Researcher: How does a binder grip a surface where greasy side chains lie among charged groups and exposed backbone? Covering the first sheds water favorably, while covering the others calls for polar partners. That is the problem for a nanobody against this EthD domain-containing protein from Chloroflexota.

The target is: MQKLVFVLQLRDDMGREEALRYWREAHGPIACKLPGLKKYVQDHATAALEGDLQFGGVAELWFDSREALESALASPEWRATLADVPNFAVLERSWGALVDEVAVV

The starting nanobody is: QVQLQESGGGLVQAGGSLRLSCAASGSISSIIEMGWYRQAPGKEREFVAAIFPFNITYYADSVKGRFTISRDNAKNTVYLQMNSLKPEDTAVYYCAVFTIYNTVDPYWGQGTQVTVSS

Modeller: All the structures and binding effects here are computed estimates that would need testing at the bench. Numbering runs sequentially along each chain and follows no antibody scheme.

At the start, binder F52 and Y58 rest against a helical stretch, while binder F54 reaches target F6, L91, S94, W95 and G96, mostly on strands. Target R79 forms a salt bridge with binder E33 and is flanked by binder I32, F98 and T103. Each mutant is built on and compared with the incumbent, the best design so far.

Researcher: Is the I100->T mutant expected to keep, gain or lose binding?

Modeller: It is expected to keep it. This CDR3 residue touches target A83 as either isoleucine or threonine, so the contact seems to tolerate a smaller, more polar side chain. The starting design remains the incumbent.

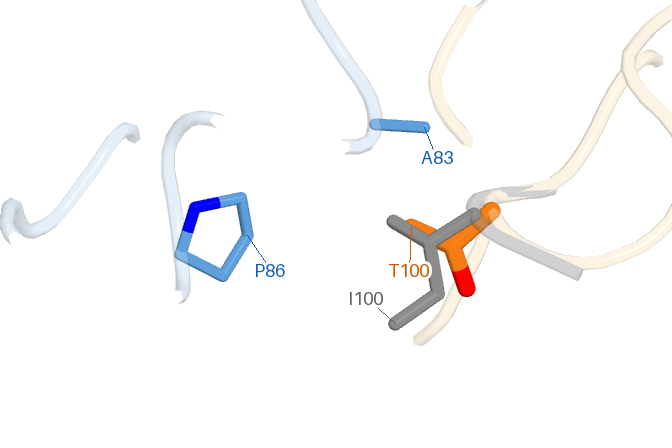
Binder mutation I100->T is shown with the old side chain in gray, the new one in orange, and target A83 and P86 in blue. Dashes in these pictures mark polar contacts in a single prediction; the description keeps to bonds found in a majority of the models.

Researcher: What does F52->Q do to the strength of the complex?

Modeller: It strengthens it greatly, by prediction. In CDR2, phenylalanine lies against target L73 and W78. Glutamine instead hydrogen-bonds to W78 and the L73 backbone, and touches target L82. Its amide, both donor and acceptor, plausibly satisfies polar groups that a ring can only cover. Binder T103 also gains a backbone hydrogen bond to target R79 and contact with target A80, while binder Y58 leaves target E70. Q52 is carried forward.

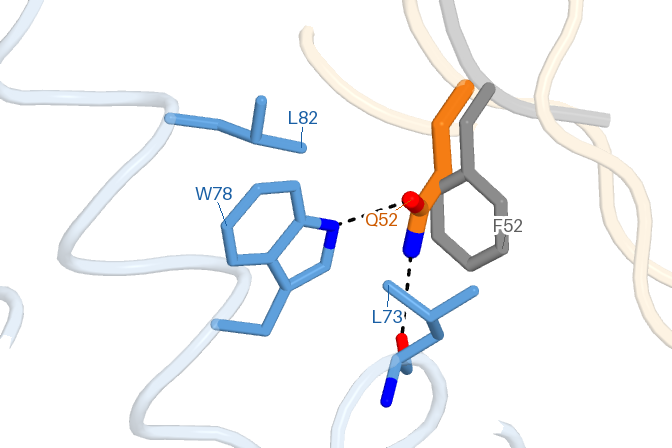
Binder mutation F52->Q is shown with target L73, W78 and L82.

Researcher: What's the binding outcome of Q52->D + T103->V?

Modeller: A large predicted reduction. Aspartate keeps the hydrogen bond to target W78 but loses target L82 and the bond to the target L73 backbone, which binder Y58 picks up. Valine in CDR3 preserves threonine's contacts. That suggests the shorter, charged aspartate is responsible, though the pair doesn't isolate it.

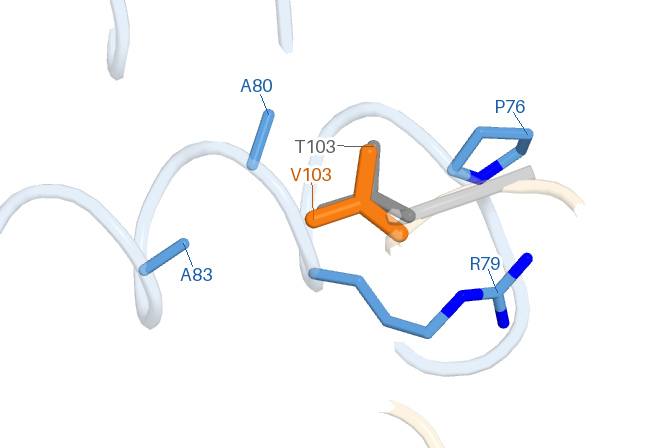
Binder mutation T103->V is shown with target P76, R79, A80 and A83.

Researcher: Does the Q52->M + T103->D mutant lose affinity?

Modeller: Yes, much of the computed affinity is lost. Methionine touches target L73 and W78 without glutamine's hydrogen bonds. Aspartate keeps the backbone bond to target R79 and trades target A80 for A83. The missing amide may be the cost, and an extra negative charge near R79 doesn't rescue the pair.

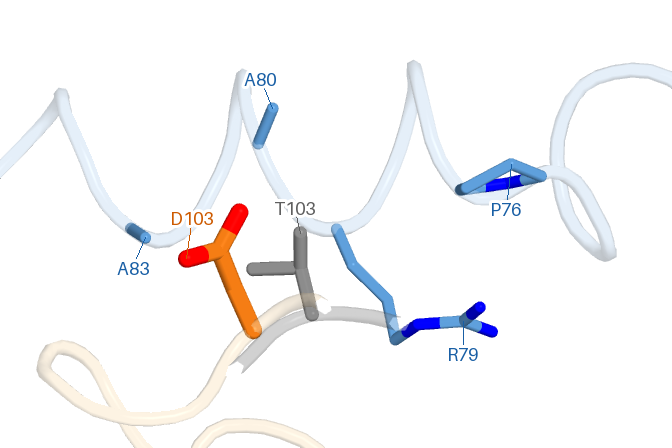
Binder mutation T103->D appears beside target P76, R79, A80 and A83.

Researcher: With Q52 in place, should I100->T keep, gain or lose binding?

Modeller: It is predicted to keep it. Threonine again takes over isoleucine's contact with target A83 to no clear advantage, so the incumbent retains I100.

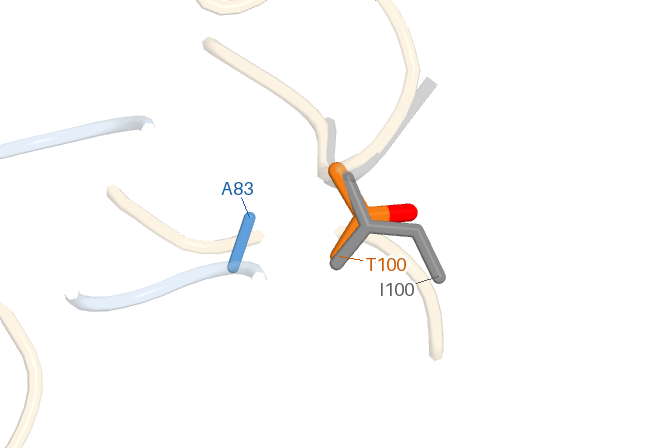
Binder mutation I100->T appears beside target A83.

Researcher: What does E33->L + F98->Y do to the complex?

Modeller: It weakens the modelled complex sharply. Leucine in CDR1 still touches target R79 but cannot form glutamate's salt bridge. Tyrosine in CDR3 lies against that arginine as phenylalanine does, and binder Q52 loses target L82. I suspect the lost charge pairing, although both mutations could contribute.

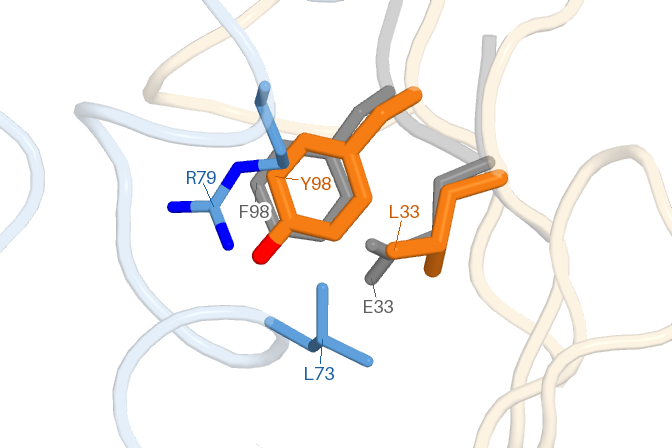
Binder mutations E33->L + F98->Y are shown with target L73 and R79.

Researcher: What's the outcome of Y58->A + I100->V?

Modeller: No meaningful shift in predicted binding. Alanine in CDR2 gives up tyrosine's contacts with target L73 and A74 and finds no lasting replacement, while valine still meets target A83. The tyrosine ring therefore looks dispensable here. The incumbent stands.

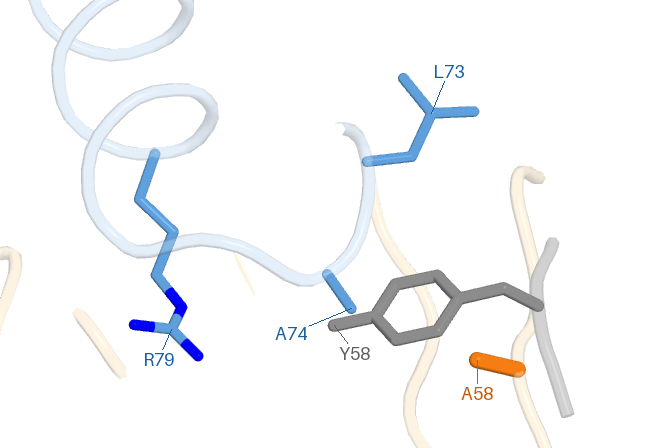
Binder mutation Y58->A is shown with target L73, A74 and R79.

Researcher: Does F54->V + V104->Y cost affinity?

Modeller: Yes, the predicted loss is large. At CDR2 position 54, valine still meets target F6, S94 and W95 but no longer reaches target L91. In CDR3, V104 only grazes target P76 and R79, whereas tyrosine settles against P76. The likeliest reading is that valine underfills the patch that phenylalanine covers.

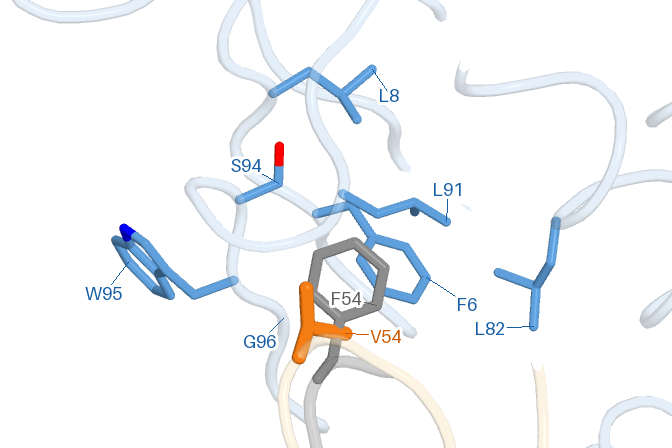
Binder mutation F54->V is shown with target F6, L8, L82, L91, S94, W95 and G96.

Researcher: Would you expect Y58->W + T103->W to keep, gain or lose binding?

Modeller: It is expected to lose a great deal. W58 meets target L73 and A74 just as tyrosine does. W103 spreads across target P76, R79, A80 and A83, but lacks threonine's backbone hydrogen bond to R79. The bulky rings may disturb how the loops sit, though neither can be blamed alone.

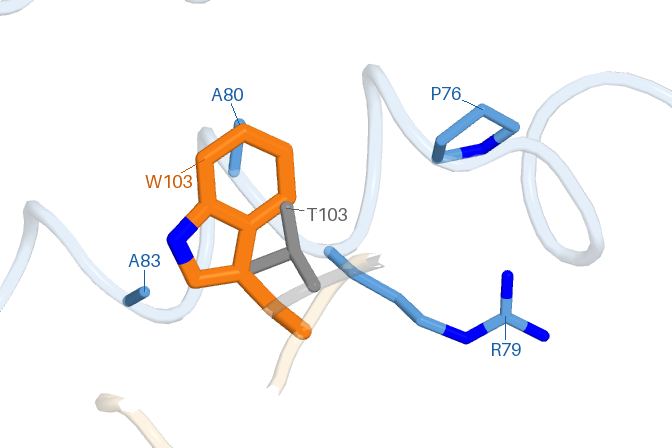
Binder mutation T103->W is shown with target P76, R79, A80 and A83.

Researcher: What does V104->E do to the strength of the complex?

Modeller: Nothing notable is predicted. Valine brushes target P76 and R79, and glutamate only brushes P76, forming no salt bridge with the arginine. The position seems too peripheral for the charge to matter, and V104 stays.

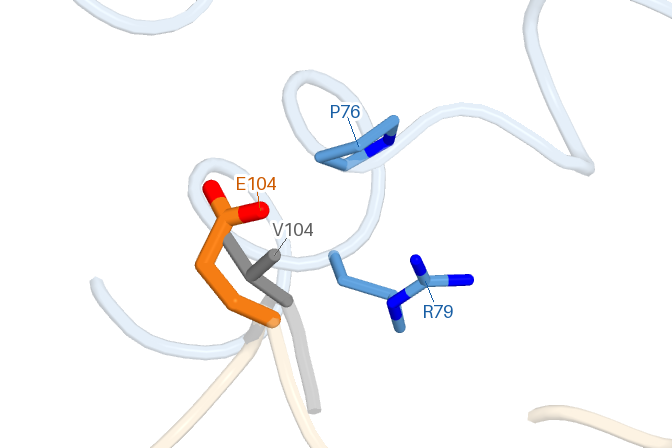
Binder mutation V104->E appears beside target P76 and R79.

Researcher: What's the binding outcome of Q52->V + T103->L?

Modeller: A steep computed reduction. Valine loses glutamine's hydrogen bonds and its contact with target L82, and scarcely reaches target W78. Leucine keeps threonine's contacts and adds target A83, which binder I32 loses. Position 52 again looks responsible, but each replacement of Q52 comes with a mutation at 103, so this remains an inference.

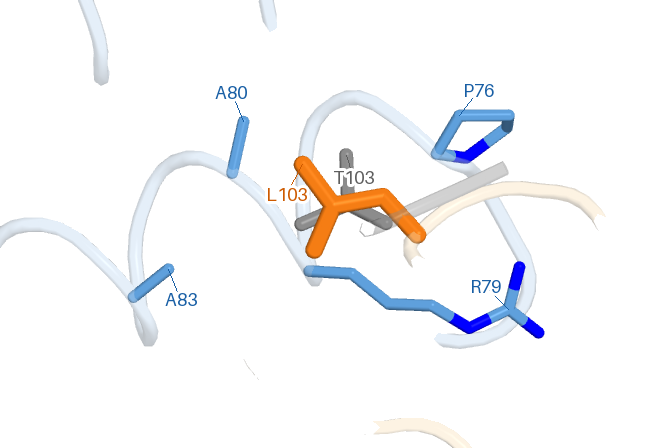
Binder mutation T103->L is shown with target P76, R79, A80 and A83.

Researcher: Does the F98->E mutant lose affinity?

Modeller: Yes, a large loss is predicted. Phenylalanine rests against target R79, but the glutamate mutant has no reliably modelled binding arrangement, so its contacts cannot explain the result. An opposite charge is apparently no substitute for the ring's packing.

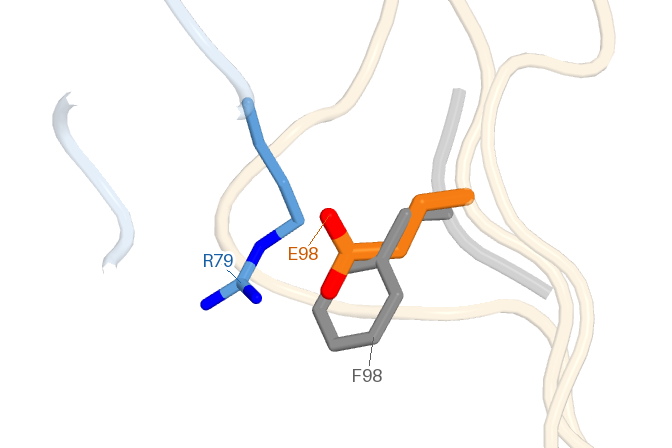
Binder mutation F98->E appears beside target R79.

Researcher: Is Y58->R + F98->Y likely to keep, gain or lose binding?

Modeller: It is predicted to gain binding, and both mutations join the incumbent. Arginine keeps tyrosine's contacts with target L73 and A74, and Y98 keeps a ring against target R79. The contacts don't explain the gain: R58 brings a positive charge close to R79, and binder framework residue K64 loses its salt bridge to target E70. Neither mutation can take sole credit.

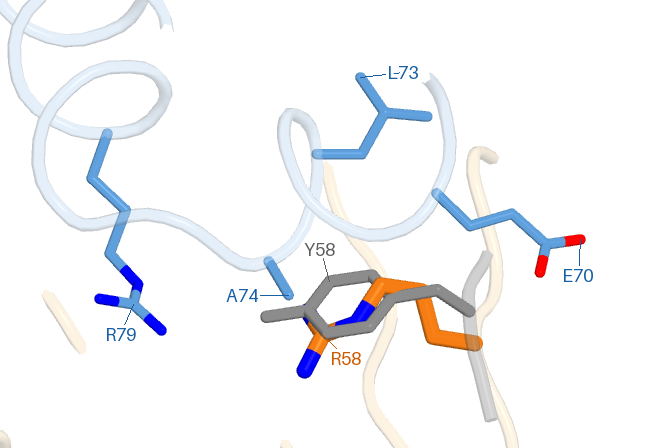
Binder mutation Y58->R is shown with target E70, L73, A74 and R79.

Researcher: What does Y98->L + I100->V do to the complex?

Modeller: Nothing notable to its computed strength, so the incumbent stands. Leucine maintains contact with target R79, and valine with target A83. Binder Q52 loses its bond to the target L73 backbone, and binder T103 loses its bond to R79 and its contact with target A80. Binder I56 gains contacts with target L73 and W78, perhaps compensating. Neither those bonds nor a ring at 98 seems indispensable.

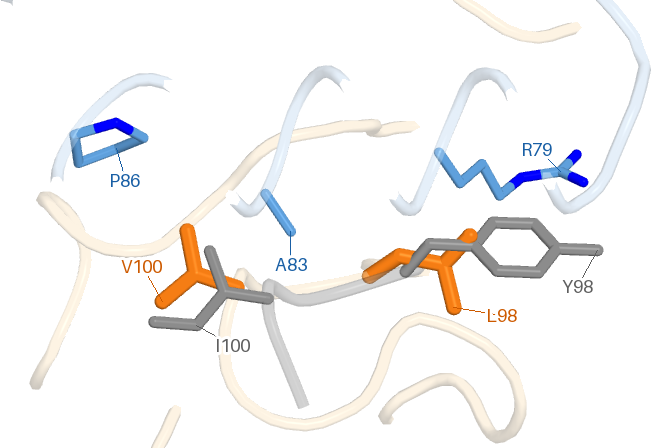
Binder mutations Y98->L + I100->V are shown with target R79, A83 and P86.

Researcher: What's the binding outcome of F54->Q?

Modeller: A large predicted reduction. Phenylalanine spans target F6, L91, S94, W95 and G96, whereas glutamine retains only W95, and neighboring binder P53 loses target L82. This single mutation supports the idea that the patch needs a broad hydrophobic side chain, since neither it nor the valine mutant fares well.

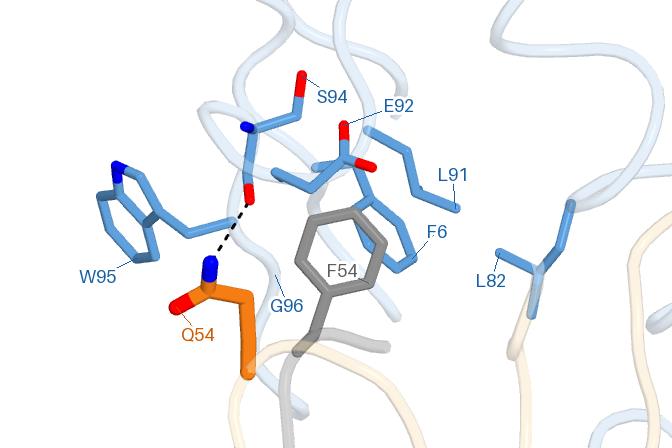
Binder mutation F54->Q is shown with target F6, L82, L91, E92, S94, W95 and G96.

Researcher: Does the I32->L + Y98->K mutant lose affinity?

Modeller: Yes, modelled affinity falls sharply. Leucine in CDR1 keeps isoleucine's contacts with target R79, L82 and A83. Lysine replaces tyrosine's packing against R79 with a nearby positive charge, and binder E33 loses its salt bridge. Binder Q52 also loses its bond to the target L73 backbone. Repulsion plausibly unsettles the site, though leucine may contribute.

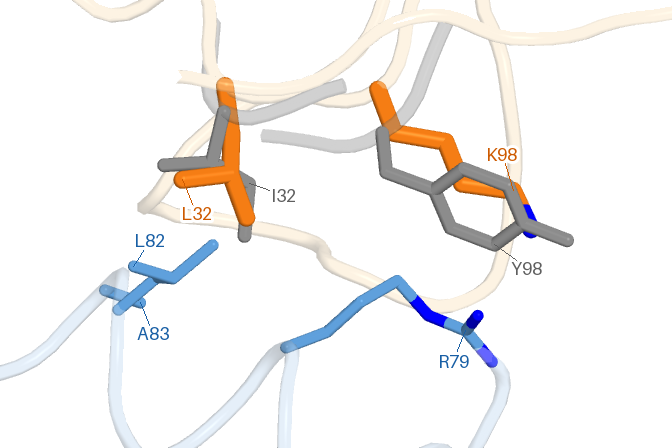
Binder mutations I32->L + Y98->K are shown with target R79, L82 and A83.

Researcher: With R58 and Y98 present, is I100->T expected to keep, gain or lose binding?

Modeller: It is expected to gain binding, and T100 is carried forward. Threonine touches target A83 as isoleucine does, while binder E33 now nestles against target R79 as well as pairing with its charge. The benefit may be indirect, since the contact at 100 doesn't explain it. A mutation that is neutral in earlier designs can apparently help once other residues change.

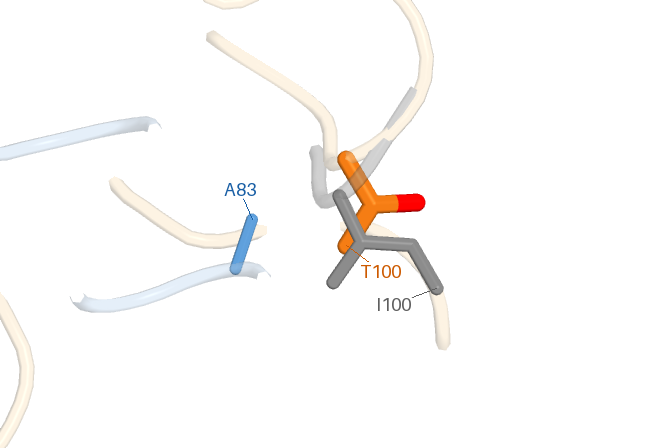
Binder mutation I100->T is shown with target A83.

Researcher: What does I32->L + Y98->H do to the strength of the complex?

Modeller: It is predicted to weaken it. Leucine keeps target R79 and A83 and adds target L82. Histidine stays against R79 and adds a hydrogen bond to it, while binder E33 loses its close packing there. The added contacts bring no net benefit, and the cause is unclear. Both mutants containing L32 fare worse, but both also alter position 98.

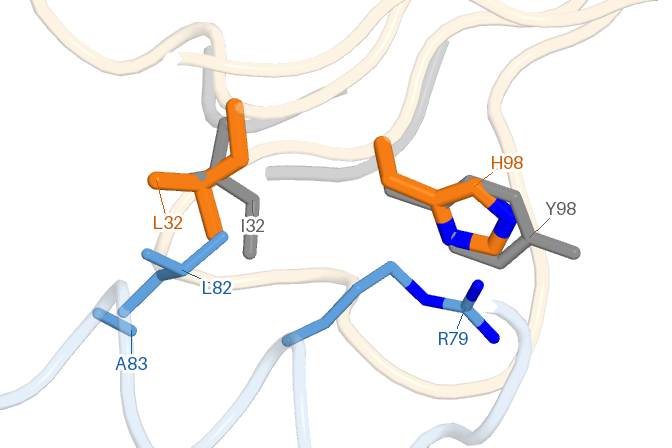
Binder mutations I32->L + Y98->H appear beside target R79, L82 and A83.

Researcher: Which design comes out best overall?

Modeller: The one carrying F52->Q + Y58->R + F98->Y + I100->T. It is predicted to bind far better than the start, and its interface is modelled with confidence.

Its sequence is: QVQLQESGGGLVQAGGSLRLSCAASGSISSIIEMGWYRQAPGKEREFVAAIQPFNITRYADSVKGRFTISRDNAKNTVYLQMNSLKPEDTAVYYCAVYTTYNTVDPYWGQGTQVTVSS

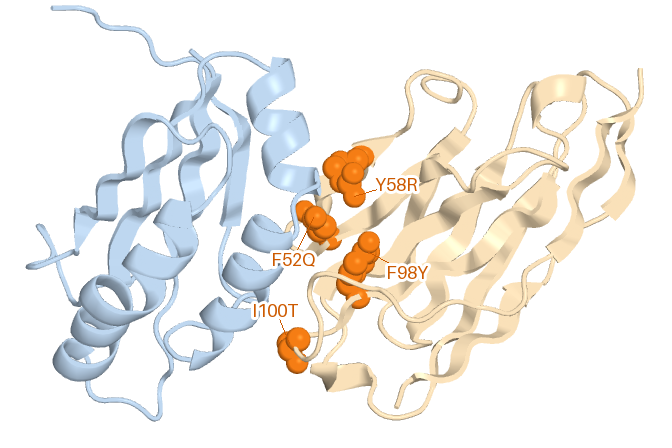
The whole final complex is shown with the target in pale blue, the binder in pale orange, and side chains that differ from the start as orange spheres.

Researcher: So what does this target want from a binder?

Modeller: The predictions favor different chemistry at two nearby CDR2 positions. Binder 52 does best as glutamine, whose neutral amide reaches target W78 and the target L73 backbone. Binder 54 does best as phenylalanine, covering the patch around target F6, L91 and W95.

Around target R79, they favor glutamate at binder 33 for the salt bridge and an uncharged packing residue at 98, such as tyrosine, phenylalanine or leucine. Isoleucine at 32 and threonine at 103 are worth keeping, though neither is varied alone. Arginine at 58 is favored together with tyrosine at 98, and threonine at 100 helps only in that setting. Position 104 tolerates glutamate without benefit.

The predictions argue against a small or polar residue at 54, either charge at 98, giving up the amide at 52 or the acid at 33, and tryptophans at 58 and 103 together. On this surface they favor matching each side chain to its local chemistry over simply adding contacts.